The target was a bacterial polymerase nucleotidyl transferase domain-containing protein.

Target sequence: MRKKVMNIKEFKKIAIPACEKFKVKRLDVFGSLARGETNSKSDVDLLVEFNDPPHELSKRFFGLLHYLEDSLETRIDLLTSSNLKNPYFREKALRERQTVYER

Starting nanobody, numbered sequentially along the chain: EVQLVESGGGVVQPGGSLRLSCAASGFTFSPYTLYWYRQAAGIERELIAAINSRGITMYVDSVKGRFTISRDNSENTMYLQMNSLRAEDTGLYYCATRRVGRGVGPNDYWGQGTLVTVSS

Backbone model:
Amino acid sequence: MRKKVMNIKEFKKIAIPACEKFKVKRLDVFGSLARGETNSKSDVDLLVEFNDPPHELSKRFFGLLHYLEDSLETRIDLLTSSNLKNPYFREKALRERQTVYER
Amino acid sequence: EVQLVESGGGVVQPGGSLRLSCAASGFTFSPYTLYWYRQAAGIERELIAAINSRGITMYVDSVKGRFTISRDNSENTMYLQMNSLRAEDTGLYYCATRRVGRGVGPNDYWGQGTLVTVSS
């Protein structure tokens, strides 16, 4: 089977254990997955927050990214709030977001 | 055939600057996250910077504030601007991209590396 259209429920099965492994504070989806508009070409767009203090933040960020890419075999667009510098993009992402993990 | 070719390495004094380039051929890198890695002698290759398809950047702490990754999708080229260079930045610098998306198979793509030497 080449590629299956993903929904948030299926995404959570992989994402929740990943967030526990990398000590994520909060993970949100946005974009087509959040809107329920995914197709076989859709990227998975994510907004992540890590706990303070941000010990090993780069290692946790890339660890999470690569874990999800390998597990889901799809493009992952993983962002932090500090990455949301374009105001039009920021407004859209925050408006669309749905929380899939928060501890 | 897919190729990534790094260039711009050289010898520089501490505090100096270099700009590395990574040119891609055989594929269009615009949808992919692109990476710079470095490898010092006797040490495992380490990821130092990444830039995603939207131009969002991430850096490891040791280079944050000194290095700037960028991409020019129209030139199929990625760059690493390295400022305030230190002796510990000496090493072989590689560009890379990970296999994700539509591809089948486990291959990441890597360049051959460009050497940066920071010495007084």
């Amino acid at each position: 089977m080449r590629k299956k259209v993903m929904n948030i429920k299926e995404f959570k099965k992989i994402a929740i254990p990943a967030c526990e492994k990398f000590k994520v504070k909060r993970l949100d989806v946005f974009g087509s997955l959040a809107r329920g508009e995914t197709n076989s070409k859709s990227d998975v767009d994510l907004l992540v927050e890590f706990n303070d203090p941000p010990h090993e933040l780069s290692k946790r960020f890339f660890g999470l990214l690569h874990y999800l890419e390998d597990s889901l075999e799809t493009r992952i667009d993983l962002l932090t709030s500090s990455n949301l510098k374009n105001p039009y993009f920021r407004e859209k992402a925050l408006r669309e977001r749905q929380t899939v993990y928060e501890r | 055939e897919v190729q990534l070719v790094e260039s711009g390495g050289g010898v520089v004094q501490p505090g100096g600057s270099l700009r590395l380039s990574c040119a891609a051929s055989g594929f269009t890198f615009s949808p992919y996250t692109l990476y710079w890695y470095r490898q010092a002698a006797g040490i495992e290759r380490e990821l130092i910077a990444a830039i995603n398809s939207r131009g969002i950047t991430m850096y490891v702490d040791s280079v944050k504030g000194r290095f700037t990754i960028s991409r020019d999708n129209s030139e199929n080229t990625m760059y690493l601007q390295m400022n305030s260079l230190r002796a510990e930045d000496t090493g072989l610098y590689y560009c890379a991209t990970r296999r994700v998306g539509r591809g089948v198979g486990p291959n990441d793509y890597w360049g051959q590396g460009t050497l940066v030497t920071v010495s007084s």

All structures and binding outcomes described here were computed, not measured.

In the first trial, variant Y35L was predicted to be a severely compromised binder relative to the starting design, which remained the incumbent. Binder Y35, in CDR1, had packed against target helix residues F62 and H66 and hydrogen-bonded to H66. Leucine offers neither the ring nor the hydroxyl, and no reliable binding mode emerged with it.

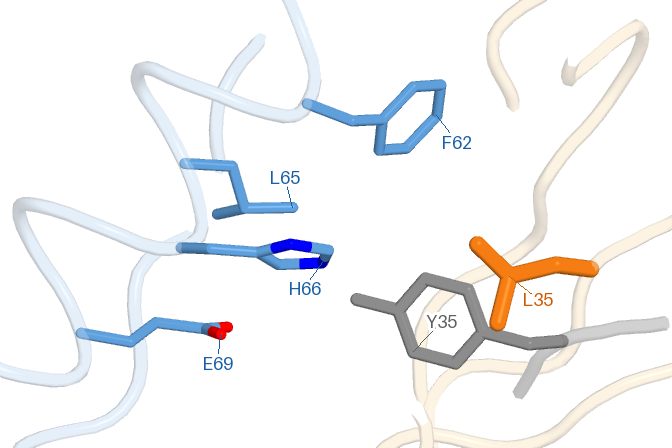
Y35L, with the old side chain in gray, the new one in orange, and target F62, L65, H66 and E69 in blue. In every panel, a dashed line is a polar contact in that particular model; the text goes by what most predictions agree on, which may be fewer bonds.

The complex between the target and the Y35R+G101F variant was predicted to bind less tightly than that of the incumbent. Binder R35 still lay against target H66 and hydrogen-bonded to it, but lost F62, while F101 in CDR3 only grazed target E73. The missing aromatic contact was a plausible cause, although the two changes were not separated.

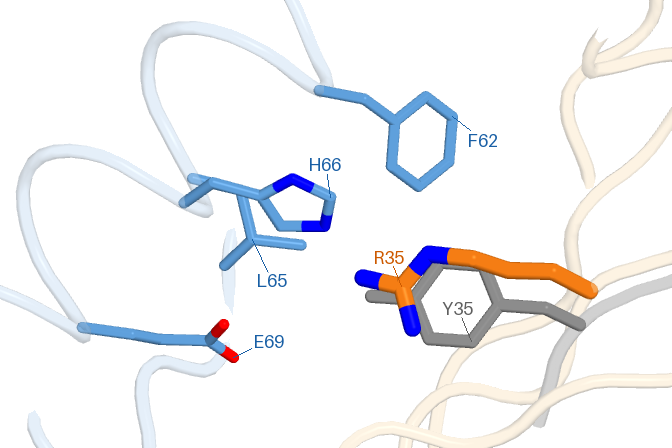
Y35R beside target F62, L65, H66 and E69.

Against the target, the G101R variant performed about on par with the incumbent in the predictions and was not kept. The glycine had skirted target E73, T74 and R75, and the arginine merely brushed E73. New contacts elsewhere, from binder Y32 to target R75, R102 to the target S40 backbone and P106 to target E69, brought no evident benefit.

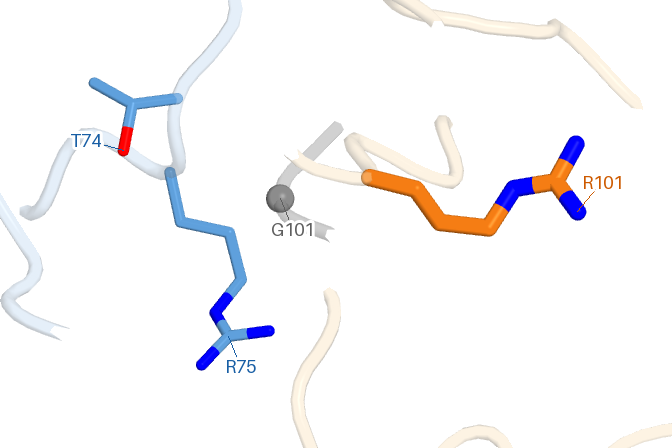
G101R near target T74 and R75.

With Y35S, the binder was expected to engage the target far less avidly, and it could not be placed with confidence. Serine retains a hydroxyl, but is probably too short to present it to target H66 or to cover F62 as tyrosine had.

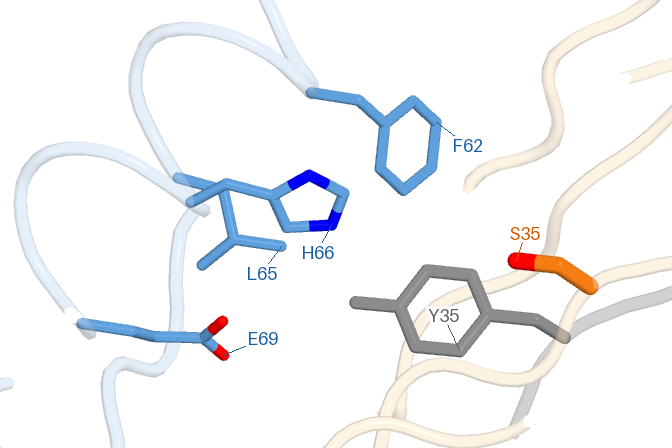
Y35S with target F62, L65, H66 and E69.

Carrying S53N+R54K in CDR2, the binder was impaired in predicted binding. Binder S53 had hydrogen-bonded to target R75, whereas N53 made only glancing contact with D77. Binder R54 had formed salt bridges with target D45 and D77 and rested against D77 and F89; lysine kept only the D77 contacts. Arginine's broad, flat guanidinium group may suit this acidic and aromatic patch better, but either change could have caused the decline.

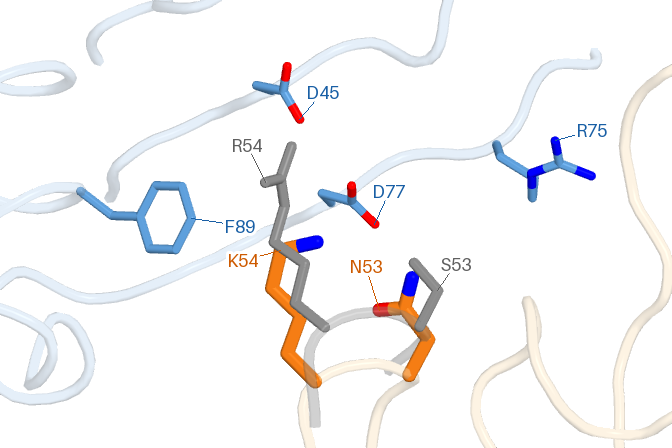
S53N+R54K with target D45, R75, D77 and F89.

Variant A50I behaved computationally as a much weaker binder than the incumbent. The small methyl group of binder A50, in CDR2, had sat against target F62. No dependable complex was obtained with isoleucine, suggesting that the space could not take a bulky, branched side chain.

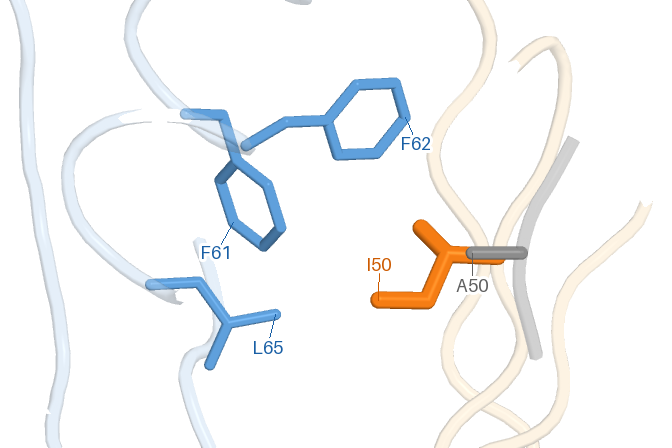
A50I next to target F61, F62 and L65.

The complex with the M58F variant was modelled as tighter, making this design the incumbent. Binder M58, in CDR2, had contacted target F61 and F62. Phenylalanine instead lay against target S58 and F62, and binder Y32 gained contact with target R75. A rigid ring may have fitted this helical surface better than flexible methionine.

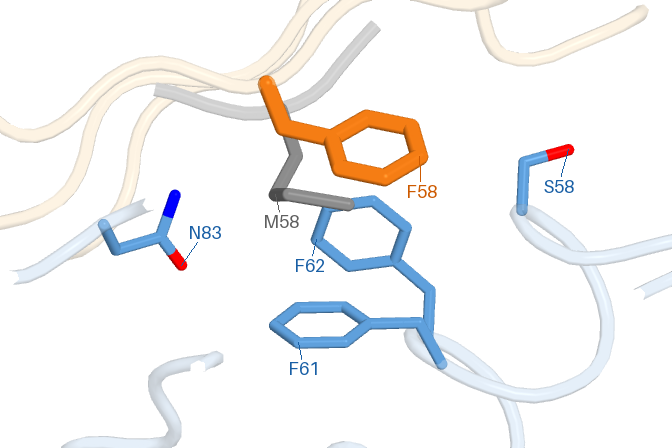
M58F among target S58, F61, F62 and N83.

Against the target, the R98Q+P106M variant was predicted to perform far worse than the new incumbent. In CDR3, binder R98 had formed salt bridges with target E69 and D70, leaned on H66 and hydrogen-bonded to its backbone, while P106 had contacted target D70. The variant had no well-defined placement. Losing a positive charge beside two carboxylates was a likely reason, though P106M may have contributed.

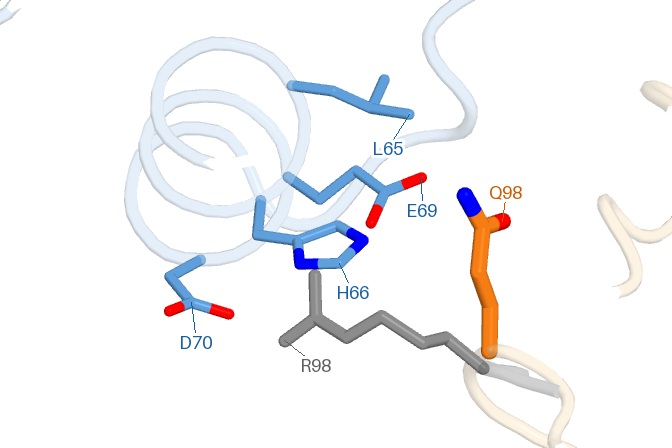
R98Q, overlaid on the earlier design's pose, with target L65, H66, E69 and D70.

With R54F+R102E, the binder was expected to bind much less avidly, and its position on the target was uncertain. Phenylalanine could not reproduce the salt bridges from binder R54 to target D45 and D77. Binder R102, in CDR3, had only grazed target K3 and K41, so position 54 seemed the likelier cause, without being isolated.

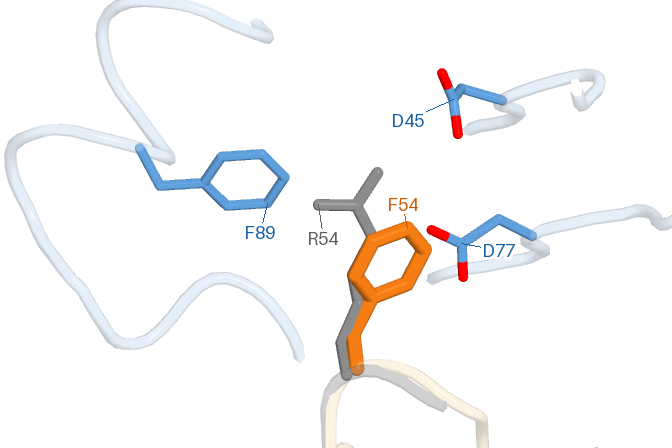
R54F, overlaid on the earlier design's pose, with target D45, D77 and F89.

Carrying F58Y+R98A, the binder was greatly impaired in computed binding and yielded no trustworthy complex. Alanine removed the side chain that had paired with target E69 and D70, while tyrosine added a hydroxyl to the ring facing target S58 and F62. The result was consistent with a need for binder R98 and left the effect of F58Y alone unknown.

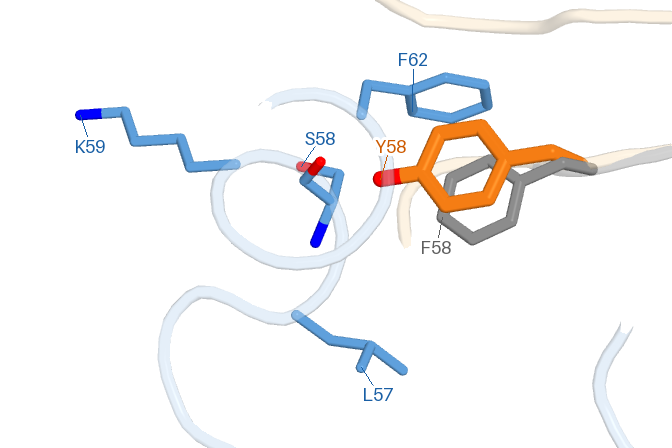
F58Y, overlaid on the earlier design's pose, with target L57, S58, K59 and F62.

Variant T57P+P106T was predicted to be an improved binder, and both changes joined M58F in the incumbent. Where binder P106 had simply rested on target D70, threonine hydrogen-bonded to D70 and packed against E69; its hydroxyl is a natural donor for a carboxylate. In CDR2, T57 had brushed target N83, and proline made no lasting contact. Binder R102 also gained hydrogen bonds to target T74 and the backbones of K4 and E73. Added polar contacts or an altered loop shape could explain the gain, which could not be assigned to either change.

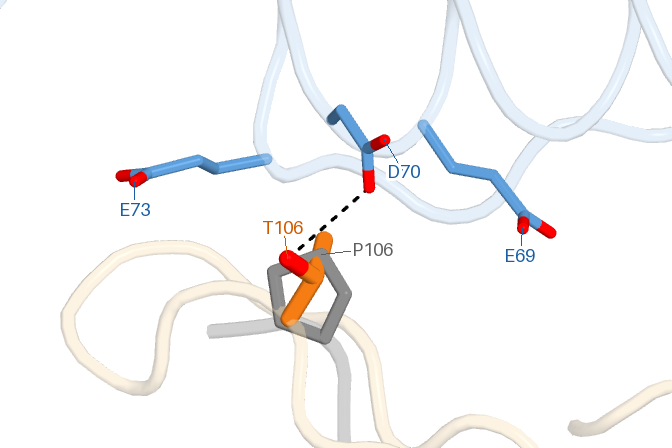
P106T beside target E69, D70 and E73.

The complex with the P31Q+F58N variant was computed to be about as tight as that of the incumbent, which was retained. Binder P31, in CDR1, had packed against target R75, which glutamine scarcely reached. Binder N58 lost target S58 but kept F62, added F61 and hydrogen-bonded to N83. Elsewhere, binder N52 and V60 gained contacts with target D77 and S58, respectively, while R54 lost its packing against target D77, and R98 and R102 lost their bonds to the target H66 and K4 backbones. Gains and losses may have cancelled.

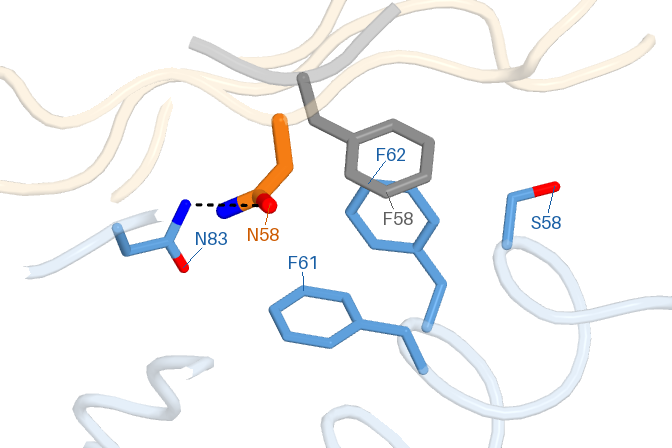
F58N among target S58, F61, F62 and N83.

Against the target, the Y35G+R102Y variant performed far worse than the incumbent in the predictions. Neither new residue held a steady contact, so position 35 lost target F62 and H66, and position 102 lost target K4, E73 and T74. The binder shifted, and its N52 gained a hydrogen bond to target D77. Given the earlier single changes at position 35, removing the tyrosine may have been enough to explain the drop.

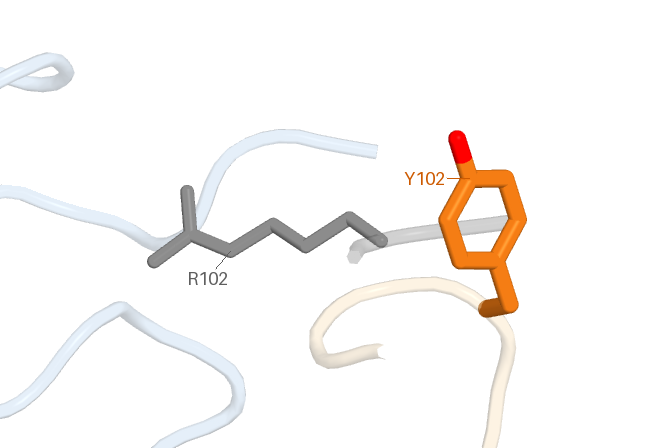
R102Y, with the old binder overlaid on the new pose and no target residue near enough to be drawn.

With R54E+V100N, the binder was expected to hold the target far less avidly, and no reliable arrangement was found. Glutamate put a negative charge where binder R54 had paired with target D45 and D77 and contacted L79 and F89. Asparagine replaced a CDR3 valine that had nestled against target E69, E73, T74 and R75. Charge repulsion and poorer packing were both plausible causes.

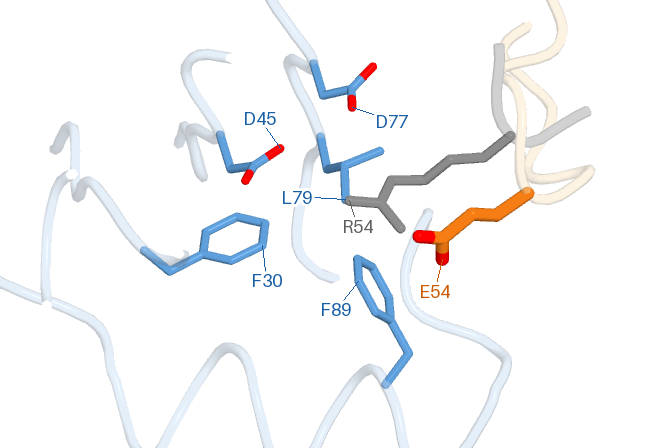
R54E with target F30, D45, D77, L79 and F89.

Carrying P31Q+R99I, the binder was improved in predicted binding and became the incumbent. Binder Q31 kept proline's packing against target R75 and added a hydrogen bond to it, as suits an amide beside an arginine. Position 99, in CDR3, had no stable target contact before or after, but its neighbours changed partners: binder G101 and N107 gained hydrogen bonds to target E73 and D70, respectively, while R102 lost those to target K4, E73 and T74. Because P31Q had brought no net gain alongside F58N, an indirect contribution from R99I remained possible.

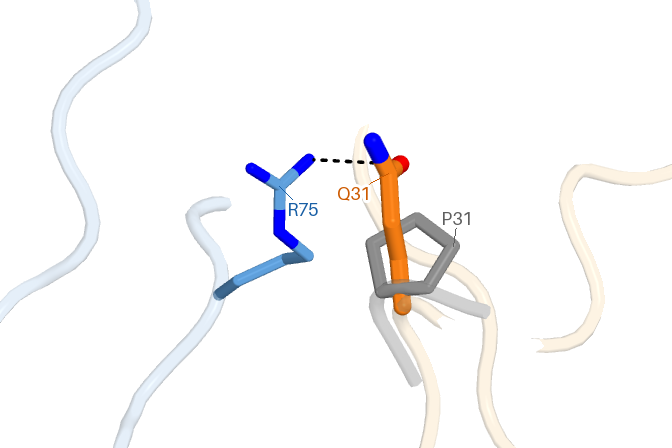
P31Q beside target R75.

Variant Y35F was modelled as a severely compromised binder relative to this incumbent. The ring still lay against target F62 and H66, but the hydrogen bond to H66 was gone. Since the change removed only the hydroxyl, it suggested that aromatic packing alone was insufficient here.

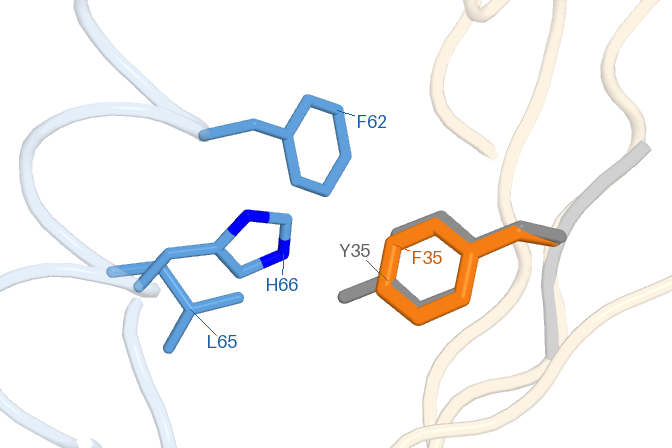
Y35F with target F62, L65 and H66.

The complex with the R98Y+N107W variant was predicted to be far less tight than that of the incumbent. Binder Y98 still touched target H66, but lacked the bond to its backbone and the salt bridges to E69 and D70. Binder W107 lost asparagine's hydrogen bond to target D70. In addition, binder G101 released target E73, and F58 exchanged target S58 for N83. Large aromatic side chains appeared to be poor replacements for the polar partners of this acidic patch.

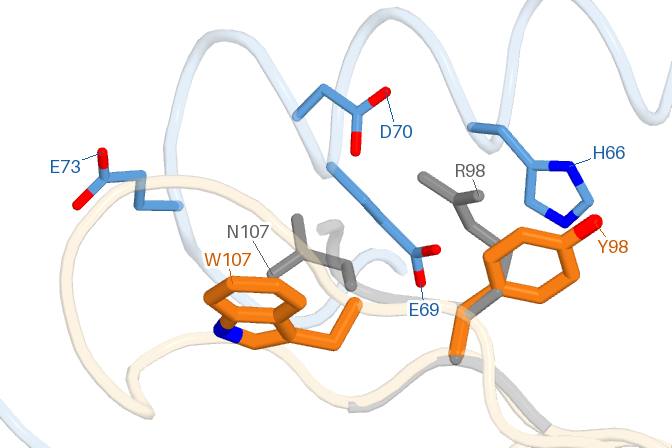
R98Y+N107W with target H66, E69, D70 and E73.

The best design overall carried P31Q+T57P+M58F+R99I+P106T. It had a confidently modelled interface and was predicted to bind far better than the starting nanobody.

Final sequence: EVQLVESGGGVVQPGGSLRLSCAASGFTFSQYTLYWYRQAAGIERELIAAINSRGIPFYVDSVKGRFTISRDNSENTMYLQMNSLRAEDTGLYYCATRIVGRGVGTNDYWGQGTLVTVSS

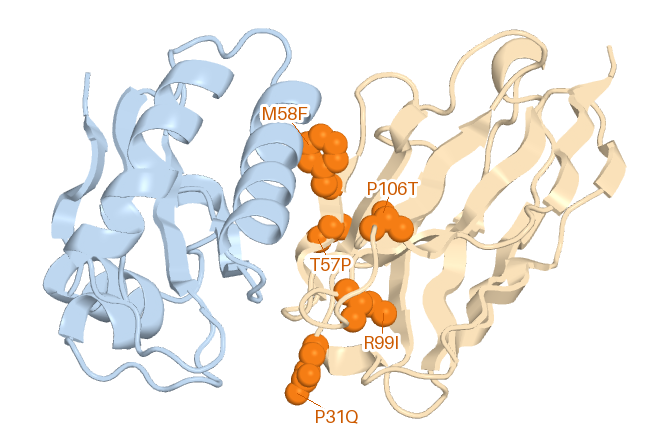
The final complex, with the target in pale blue, the binder in pale orange and side chains that differ from the start as orange spheres.

The predictions favored a binder that covered target F62 and H66 and supplied arginines to the acidic patches nearby. Binder position 35 called for tyrosine, apparently for both its ring and its hydroxyl, as every variant replacing it fared worse. Framework L47, a small A50 and F58 completed the binder's packing around target F62, although asparagine at 58 was tolerated alongside P31Q. Binder R54 faced target D77, L79 and F89, and binder R98 faced target E69 and D70. Every variant lacking either arginine lost ground, though each also carried a second change.

Around this core, the favored design placed binder Q31, Y32 and V100 against target R75, with hydrogen bonds from the G101 backbone to target E73 and from N107 to target D70. Binder Q31, P57, I99 and T106 were supported only as members of pairs. The predictions argued against replacing binder Y35, adding branched bulk at position 50, or removing the positive charge at 54 or 98.